The target is a LysM peptidoglycan-binding domain-containing protein from Leuconostoc, possibly a single domain of it.

Target sequence: MTTLESLGNKLFEYTIIHGDTIDILALKIGITVNDLLRIQSKNKFVNPKSILLVQKFFDEKDEL

Starting antibody Fv: VH: EVQLVQSGAEVKKPGASVKVSCKASGYTFTDFNIHWVRQAPGQGLEWIGYIIPEFGVSTYRRKFQGRVTMTADTSTSTVYMELSSLRSEDTAVYYCARELAPGLSAVFAYWGQGTLVTVSS VL: DVQVTQSPSSLSASVGDRVTITCRSSQSLSSRSLKKYFSWYLHKPGKAPQLLIYEVSKRASGVPDRFSGSGSGTDFTLTISSLQPEDFATYYCQQYRKGQATFGQGTKVEIK

This is the structural model for those sequences.
Amino acid sequence: MTTLESLGNKLFEYTIIHGDTIDILALKIGITVNDLLRIQSKNKFVNPKSILLVQKFFDEKDEL
Amino acid sequence: EVQLVQSGAEVKKPGASVKVSCKASGYTFTDFNIHWVRQAPGQGLEWIGYIIPEFGVSTYRRKFQGRVTMTADTSTSTVYMELSSLRSEDTAVYYCARELAPGLSAVFAYWGQGTLVTVSS
Amino acid sequence: DVQVTQSPSSLSASVGDRVTITCRSSQSLSSRSLKKYFSWYLHKPGKAPQLLIYEVSKRASGVPDRFSGSGSGTDFTLTISSLQPEDFATYYCQQYRKGQATFGQGTKVEIK
Repeated sequence: MTTLESLGNKLFEYTIIHGDTIDILALKIGITVNDLLRIQSKNKFVNPKSILLVQKFFDEKDEL
Repeated sequence: EVQLVQSGAEVKKPGASVKVSCKASGYTFTDFNIHWVRQAPGQGLEWIGYIIPEFGVSTYRRKFQGRVTMTADTSTSTVYMELSSLRSEDTAVYYCARELAPGLSAVFAYWGQGTLVTVSS
Repeated sequence: DVQVTQSPSSLSASVGDRVTITCRSSQSLSSRSLKKYFSWYLHKPGKAPQLLIYEVSKRASGVPDRFSGSGSGTDFTLTISSLQPEDFATYYCQQYRKGQATFGQGTKVEIK
């Protein structure tokens, strides 16, 4: 499973569990809504810095 | 079998740069982060930073910011670490290390054999 | 920056002794996901470091059950229940937080 696939799955599961809107979650992570959607849909043409920020976001979570 | 094979020993003068390679095999290269750790003579282990090879994006320990660059070549499954403006205190064995699993950041399960970099006048 | 202070810096023990090494983090690891990022390594001269314990208390593959880890908050412990001749090494704890990894200073274990 690639980094993009892993983070995309975590983003999807996080929205299911917590019920955050895409706008709120993007703000919490510090990325654009477009980049959040790209990662969630596993689009490879996402800004690499957004990948790093999403990785760091999930590094600090208990479960999801 | 997971293997990380590093480039050979280097001798450098102060002010030069060094680029150490780490070739990965036995797993899908883009699935795991690669870290760099060094040990100077008589000292403990010191973390330098890591790269996400799929995207070529890196995070460094603050003391190395501006002097270290990590890159990845997915076509050869190789990570590089370049350290510039070398000083005598940069003399160390440099290791690359792979994380145990996705989501277990900075759990170093697999290690390269180490590369001795000697900085002397 | 997170700092990790390891003690003792060295110790001498006999084969069969119980050995305890401690690390204290400058920042608490109070959540379950933050505990994922506390690990212990063994390092022998001329060899690469070896992962012993991850997620505070989980043994890595092939690590004998005489090695155990425990702790919470700021205080973490590696225990070797019965020291063996092959356990001569320097041991390091390591914490990862906010994209930064930090090793303790190391504990050199020597046989009397």

The site combined the target's N-terminus, a hydrophobic patch (Leu4, Val46, Pro48, Ile51 and Leu52) and a largely polar stretch from Gln55 to Glu63, where a helix ends in an acidic tail. Binder residues carry H: or L: for the heavy or light chain and are numbered sequentially along each; target residues have no prefix. All structures and binding changes were predicted computationally, and none was measured.

## Design 1: H:D31T + H:N33S

H:D31T + H:N33S was predicted to leave binding essentially unchanged. H:Asp31 had packed against Met1 and hydrogen-bonded to the backbone of Met1 and Thr2, whereas threonine only grazed the N-terminus. H:Ser33 lost the asparagine's light contact with Thr3 and Gln55. These losses apparently cost little, and the starting design remained the reference.

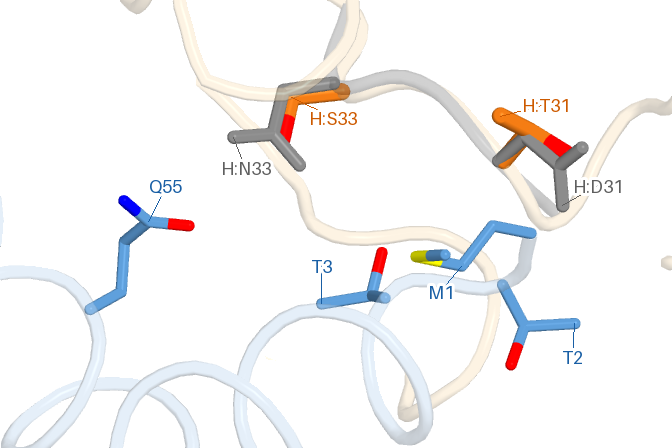
H:D31T + H:N33S near Met1, Thr2, Thr3 and Gln55, with old side chains gray, new ones orange and target residues blue. The close-ups each come from a single predicted structure, whose polar contacts are dashed; a bond that most other predictions lack is treated as absent in the text.

## Design 2: H:N33H + L:Y37R

H:N33H + L:Y37R was predicted to improve binding. Histidine turned the asparagine's marginal contacts into a hydrogen bond to Thr3 and packing against Gln55. L:Tyr37 had packed against Asp59 and bonded to its backbone; arginine bonded to the backbones of Phe58, Asp59 and Lys61. A guanidinium group suits the exposed carbonyls at a helix's C-terminal end, although either mutation could account for the gain. H:Tyr50 also acquired a hydrogen bond to Asp59. This design became the reference.

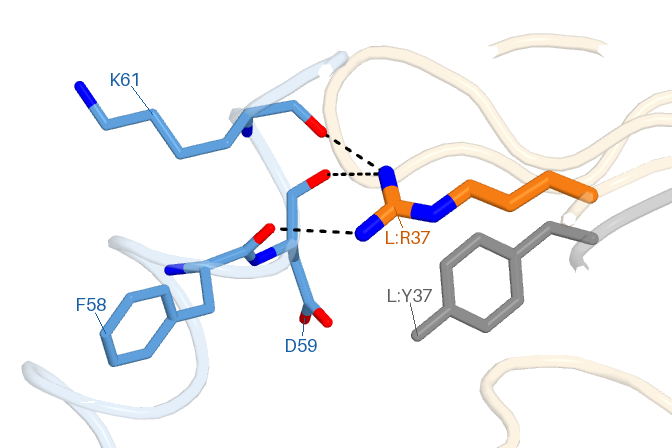
L:Y37R beside Phe58, Asp59 and Lys61, with the old binder superposed on the new pose.

## Design 3: H:E54I + L:G99L

With H:E54I + L:G99L, predicted binding was severely impaired, and the pair was dropped. In the reference, H:Glu54 lay loosely against the N-terminus and Lys44, while L:Gly99 shared a backbone hydrogen bond with Asp59. Leucine may have crowded that close approach, but the variant gave no reliable pose to inspect.

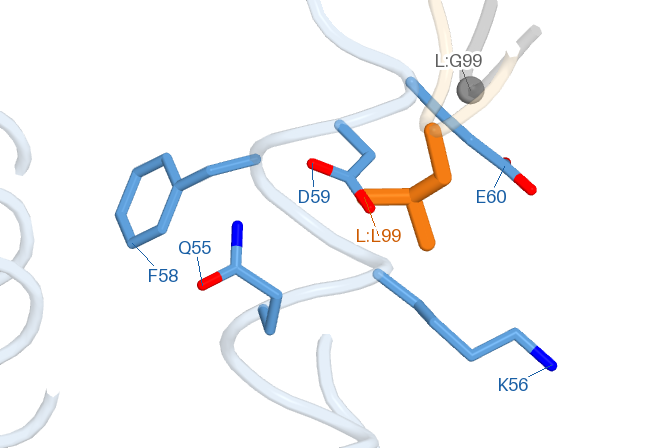
L:G99L superposed on the reference pose, near Gln55, Lys56, Phe58, Asp59 and Glu60.

## Design 4: H:P102T + H:G103W

H:P102T + H:G103W made no appreciable difference to predicted binding, so the reference stood. Proline's packing against Met1 gave way to glancing contacts from threonine. H:Gly103 had brushed Ser6 and Lys10, and tryptophan, for all its size, merely brushed Met1 and Ser6.

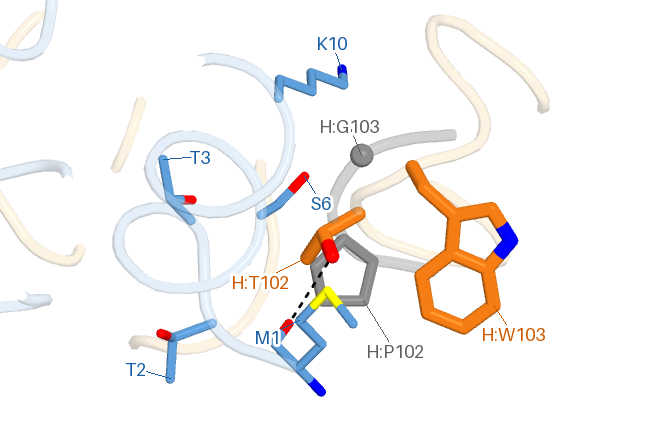
H:P102T + H:G103W beside Met1, Thr2, Thr3, Ser6 and Lys10.

## Design 5: H:S105H + L:L29N

H:S105H + L:L29N was predicted to impair binding greatly and was discarded. Histidine packed against and hydrogen-bonded to Gln55, which serine scarcely reached in the reference, and H:Glu54 gained packing with Thr2. However, the H:Tyr50 bond to Asp59 and the H:Pro102 contact with Met1 disappeared, perhaps because the larger ring shifted the interface. Neither residue at L:29 contacted the target steadily, though an effect on loop shape was possible.

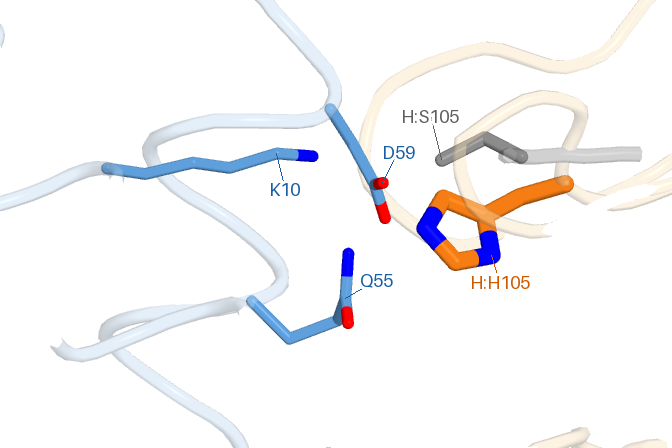
H:S105H with Lys10, Gln55 and Asp59.

## Design 6: H:Y50M + L:R32A

Predicted binding was impaired by H:Y50M + L:R32A, and neither was kept. H:Tyr50 had both packed against Gln55 and bonded to Asp59; methionine, lacking the ring and hydroxyl, did neither. Alanine removed only a faint contact with Glu63. H:Pro102 also left Met1, and new contacts, including a salt bridge from L:Arg97 to Glu60, apparently did not compensate.

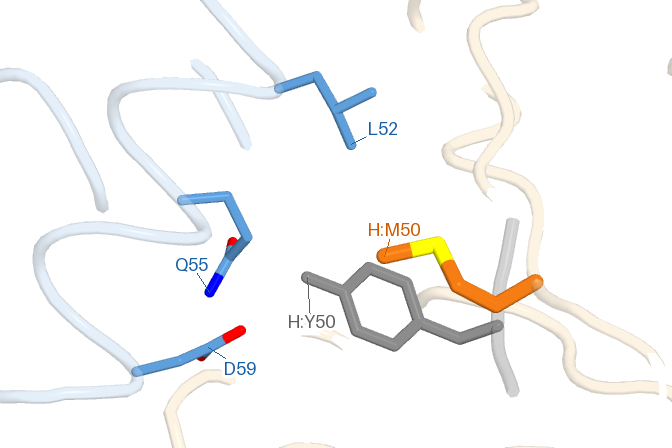
H:Y50M with Leu52, Gln55 and Asp59.

## Design 7: H:I52R + L:S30R

H:I52R + L:S30R sharply impaired predicted binding and was set aside. H:Ile52 had rested against Thr3 and Gln55, and L:Ser30 had hydrogen-bonded to Glu63. A long, charged arginine may have fitted poorly at either position, but the variant's placement was too uncertain to tell.

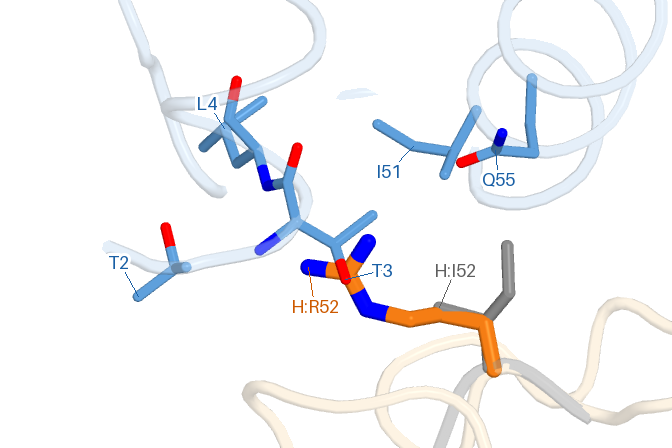
H:I52R superposed on the reference pose, near Thr3, Leu4, Ile51 and Gln55.

## Design 8: H:P102V + L:Y96F

H:P102V + L:Y96F was predicted to improve binding greatly. Valine packed against Met1 as proline had, while phenylalanine kept the tyrosine's packing against Asp59 without its hydrogen bond. H:Asp31 gained a backbone hydrogen bond with Thr3. Replacing proline may have let the loop settle better, but these modest contact changes did not explain so large a gain. Both mutations joined H:N33H + L:Y37R in the new reference.

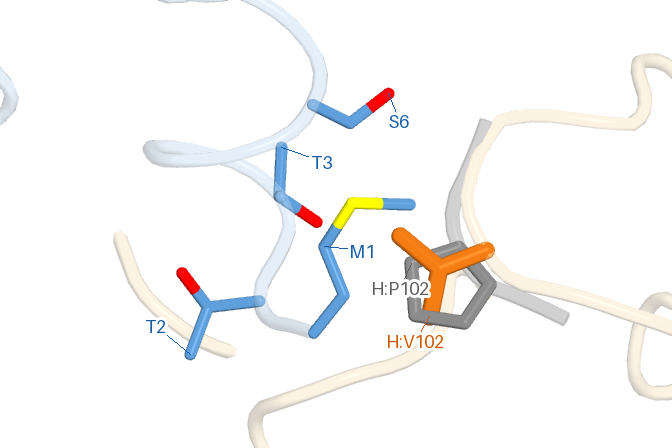
H:P102V beside Met1, Thr2, Thr3 and Ser6.

## Design 9: H:D31M + L:R37A

A severe impairment was predicted for H:D31M + L:R37A, so the reference was retained. No dependable pose emerged. Alanine could not have supplied the arginine's hydrogen bonds to the helix end, a plausible cause, though methionine may also have disturbed the contacts of H:Asp31 with Thr2 and Thr3.

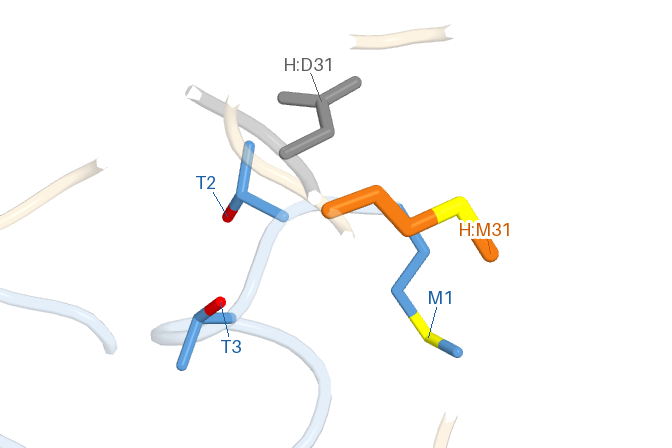
H:D31M with Met1, Thr2 and Thr3.

## Design 10: H:D31Y + H:G103T

H:D31Y + H:G103T strongly impaired predicted binding and was dropped. Tyrosine kept the packing against Thr2 but not the backbone bond with Thr3. H:Gly103 made a backbone hydrogen bond with Lys10 in this reference, whereas threonine had no stable contact. The H:His33 bond to Gln55 and the L:Arg37 bond to Lys61 also went, suggesting a disturbance across the site.

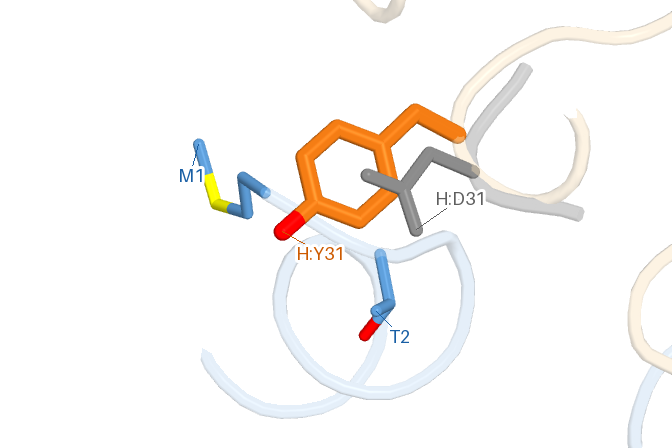
H:D31Y next to Met1 and Thr2.

## Design 11: H:D31E + H:G103Y

H:D31E + H:G103Y was predicted to impair binding heavily and was not kept. Glutamate packed against Met1 and Thr2 and bonded to the Met1 backbone, but the Thr3 bond was gone. Tyrosine only skimmed Lys10, to which glycine had bonded. Farther away, L:Ser33 and L:Gly99 lost their bonds to the backbones of Asp62 and Asp59.

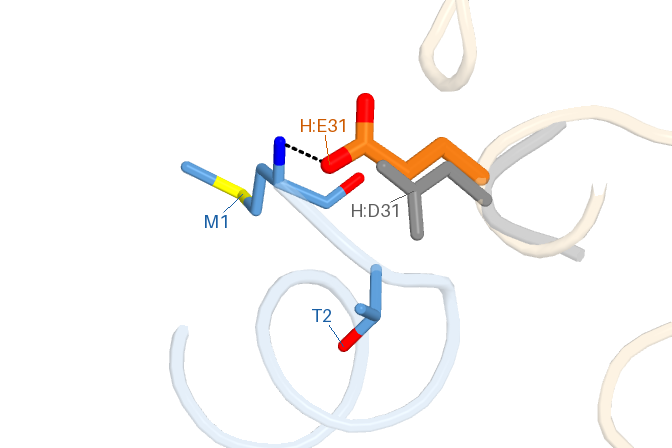
H:D31E next to Met1 and Thr2.

## Design 12: H:G103L + L:S33T

With H:G103L + L:S33T, predicted binding was greatly impaired, and the reference stayed. Leucine lost the glycine's bond with Lys10. L:Ser33 had bonded to the Asp62 backbone and packed against Glu63, while threonine simply lay against Asp62. The H:Asp31 bond with Thr3 and the H:Val102 contact with Met1 vanished too, leaving both ends of the site less engaged.

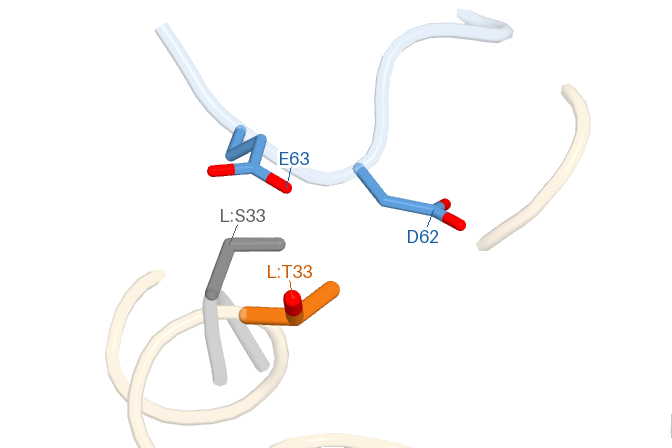
L:S33T beside Asp62 and Glu63.

## Design 13: H:F55M + L:F96L

H:F55M + L:F96L was predicted to impair binding severely and was discarded. H:Phe55 had covered Leu4, Val46, Pro48 and Ile51, and L:Phe96 had lain against Asp59. Both replacements were hydrophobic, so ring shape may have mattered at one or both positions, although the complex could not be modelled with confidence.

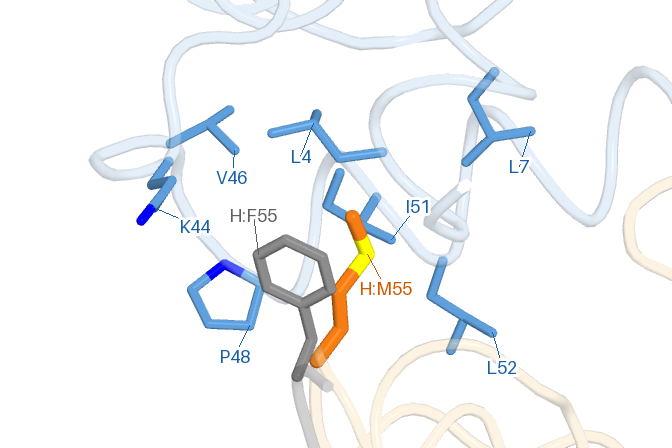
H:F55M superposed on the reference pose, among Leu4, Val46, Pro48, Ile51 and Leu52.

## Design 14: H:F55Y + H:V102P

H:F55Y + H:V102P impaired predicted binding and was not carried forward. Tyrosine held Pro48 and Ile51 but lost Leu4 and Val46, possibly because its hydroxyl suited the nonpolar patch poorly. Nearby, H:Ile52 left Thr3, and H:Glu54 lost its bonds to the backbone of Thr3 and Leu4. The restored proline still packed against Met1 and added Thr2; its share of the outcome could not be separated.

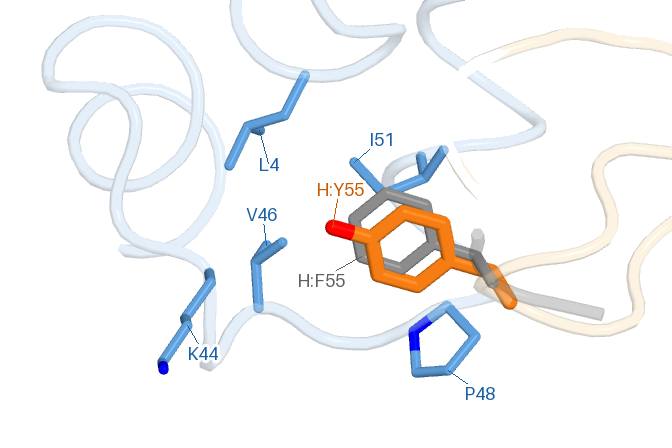
H:F55Y with Leu4, Lys44, Val46, Pro48 and Ile51.

## Design 15: H:V102I + L:R37Y

A large impairment was predicted for H:V102I + L:R37Y, leaving the reference in place. Isoleucine preserved the Met1 contact, but tyrosine replaced the arginine's backbone hydrogen bonds with packing against Asp59. Despite new packing elsewhere, H:Tyr50 lost Gln55 and Asp59, and H:Asp31 lost its Thr3 bond. The contacts pointed toward the missing arginine without isolating its effect.

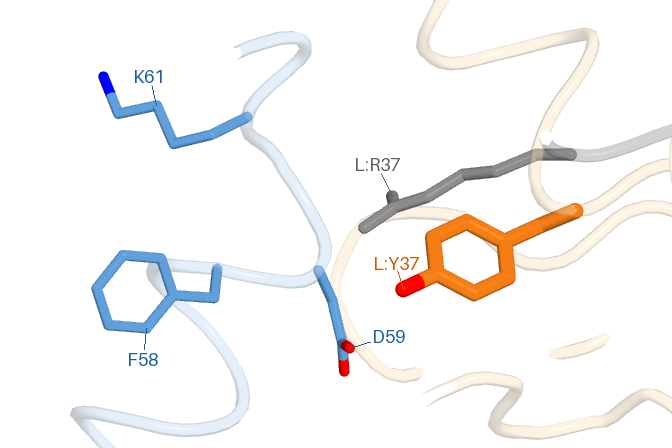
L:R37Y beside Phe58, Asp59 and Lys61.

## Design 16: H:F55N + L:L29D

H:F55N + L:L29D severely impaired predicted binding and was dropped. Without a trustworthy pose, any explanation was tentative. Small, polar asparagine was unlikely to cover the hydrophobic patch as phenylalanine had, and aspartate placed a negative charge where L:Leu29 had grazed Asp62.

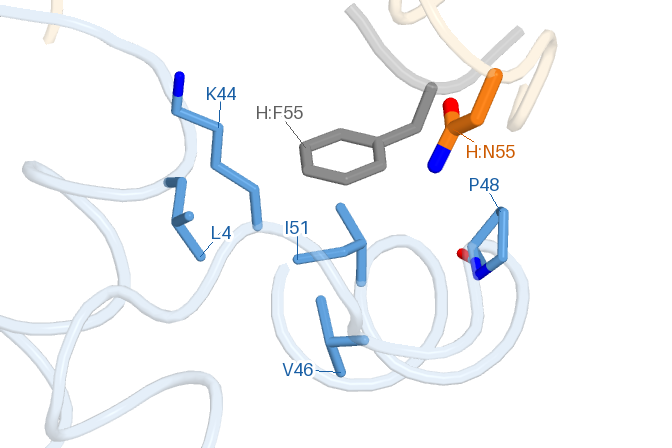
H:F55N superposed on the reference pose, near Leu4, Val46, Pro48 and Ile51.

## Design 17: H:H33K + L:F96Y

H:H33K + L:F96Y was predicted to impair binding greatly, and neither was retained. Lysine packed against and bonded to Gln55 as histidine had, and tyrosine added a hydrogen bond to its packing against Asp59. H:Thr59 gained contact with Lys56, while H:Glu54 lost its bond to Thr3. These small changes did not account for the outcome.

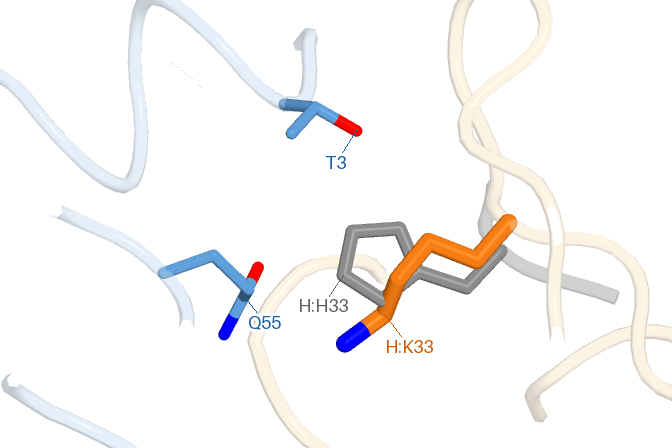
H:H33K with Thr3 and Gln55.

## Design 18: H:H33F + H:G103P

With H:H33F + H:G103P, predicted binding was severely impaired, and the reference stood. Phenylalanine could not reproduce the histidine's hydrogen bond to Gln55, and proline may have distorted the backbone through which H:Gly103 bonded to Lys10. The pose was too uncertain to check either idea.

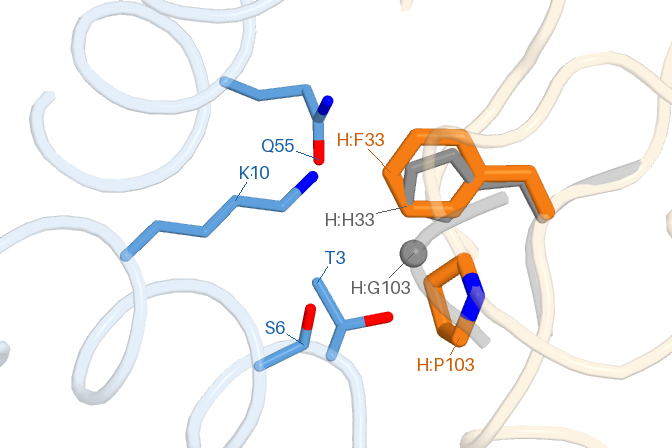
H:H33F + H:G103P superposed on the reference pose, near Thr3, Ser6, Lys10 and Gln55.

## What the predictions favor

The best design was design 8, carrying H:N33H + H:P102V + L:Y37R + L:Y96F. Its interface was confidently modelled, and it was predicted to bind far better than the start.

Final sequence: VH: EVQLVQSGAEVKKPGASVKVSCKASGYTFTDFHIHWVRQAPGQGLEWIGYIIPEFGVSTYRRKFQGRVTMTADTSTSTVYMELSSLRSEDTAVYYCARELAVGLSAVFAYWGQGTLVTVSS VL: DVQVTQSPSSLSASVGDRVTITCRSSQSLSSRSLKKRFSWYLHKPGKAPQLLIYEVSKRASGVPDRFSGSGSGTDFTLTISSLQPEDFATYYCQQFRKGQATFGQGTKVEIK

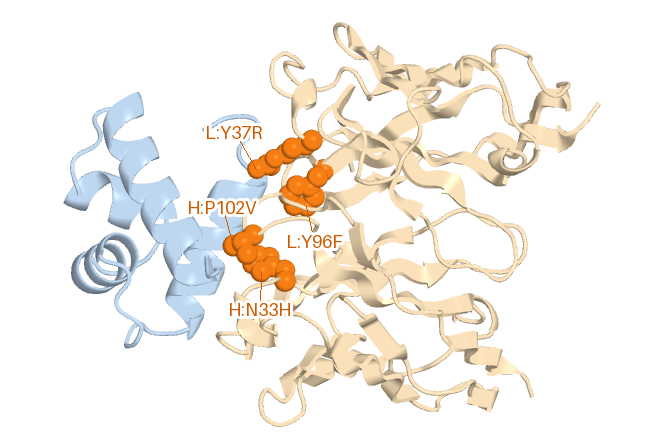
The whole final complex, with the target pale blue, the binder pale orange and side chains that differ from the start as orange spheres.

Because mutations always came in pairs, preferences at single positions are inferences. At the hydrophobic patch, the predictions favor the nonpolar ring of H:Phe55, supported by H:Val57. At the helix end, they favor L:Arg37 donating hydrogen bonds to the backbone, L:Phe96 against Asp59, and small residues, L:Gly99 and L:Ser33, close to the target's main chain. Between these regions, H:His33, H:Tyr50 and H:Ile52 surround Gln55 with two hydrogen-bonding rings and a branched hydrophobic side chain. Toward the N-terminus, the favored set is H:Val102 against Met1, H:Asp31 and H:Glu54 along Thr2 to Leu4, and H:Gly103 by Lys10.

The predictions argue against replacing H:Phe55 or L:Arg37, or putting a long, charged residue at H:52. They also favor keeping H:Gly103 once it bonds to Lys10, although a design with tryptophan there was tolerated before that bond formed. Preserving contacts across the whole site appears to matter more than adding a local hydrogen bond.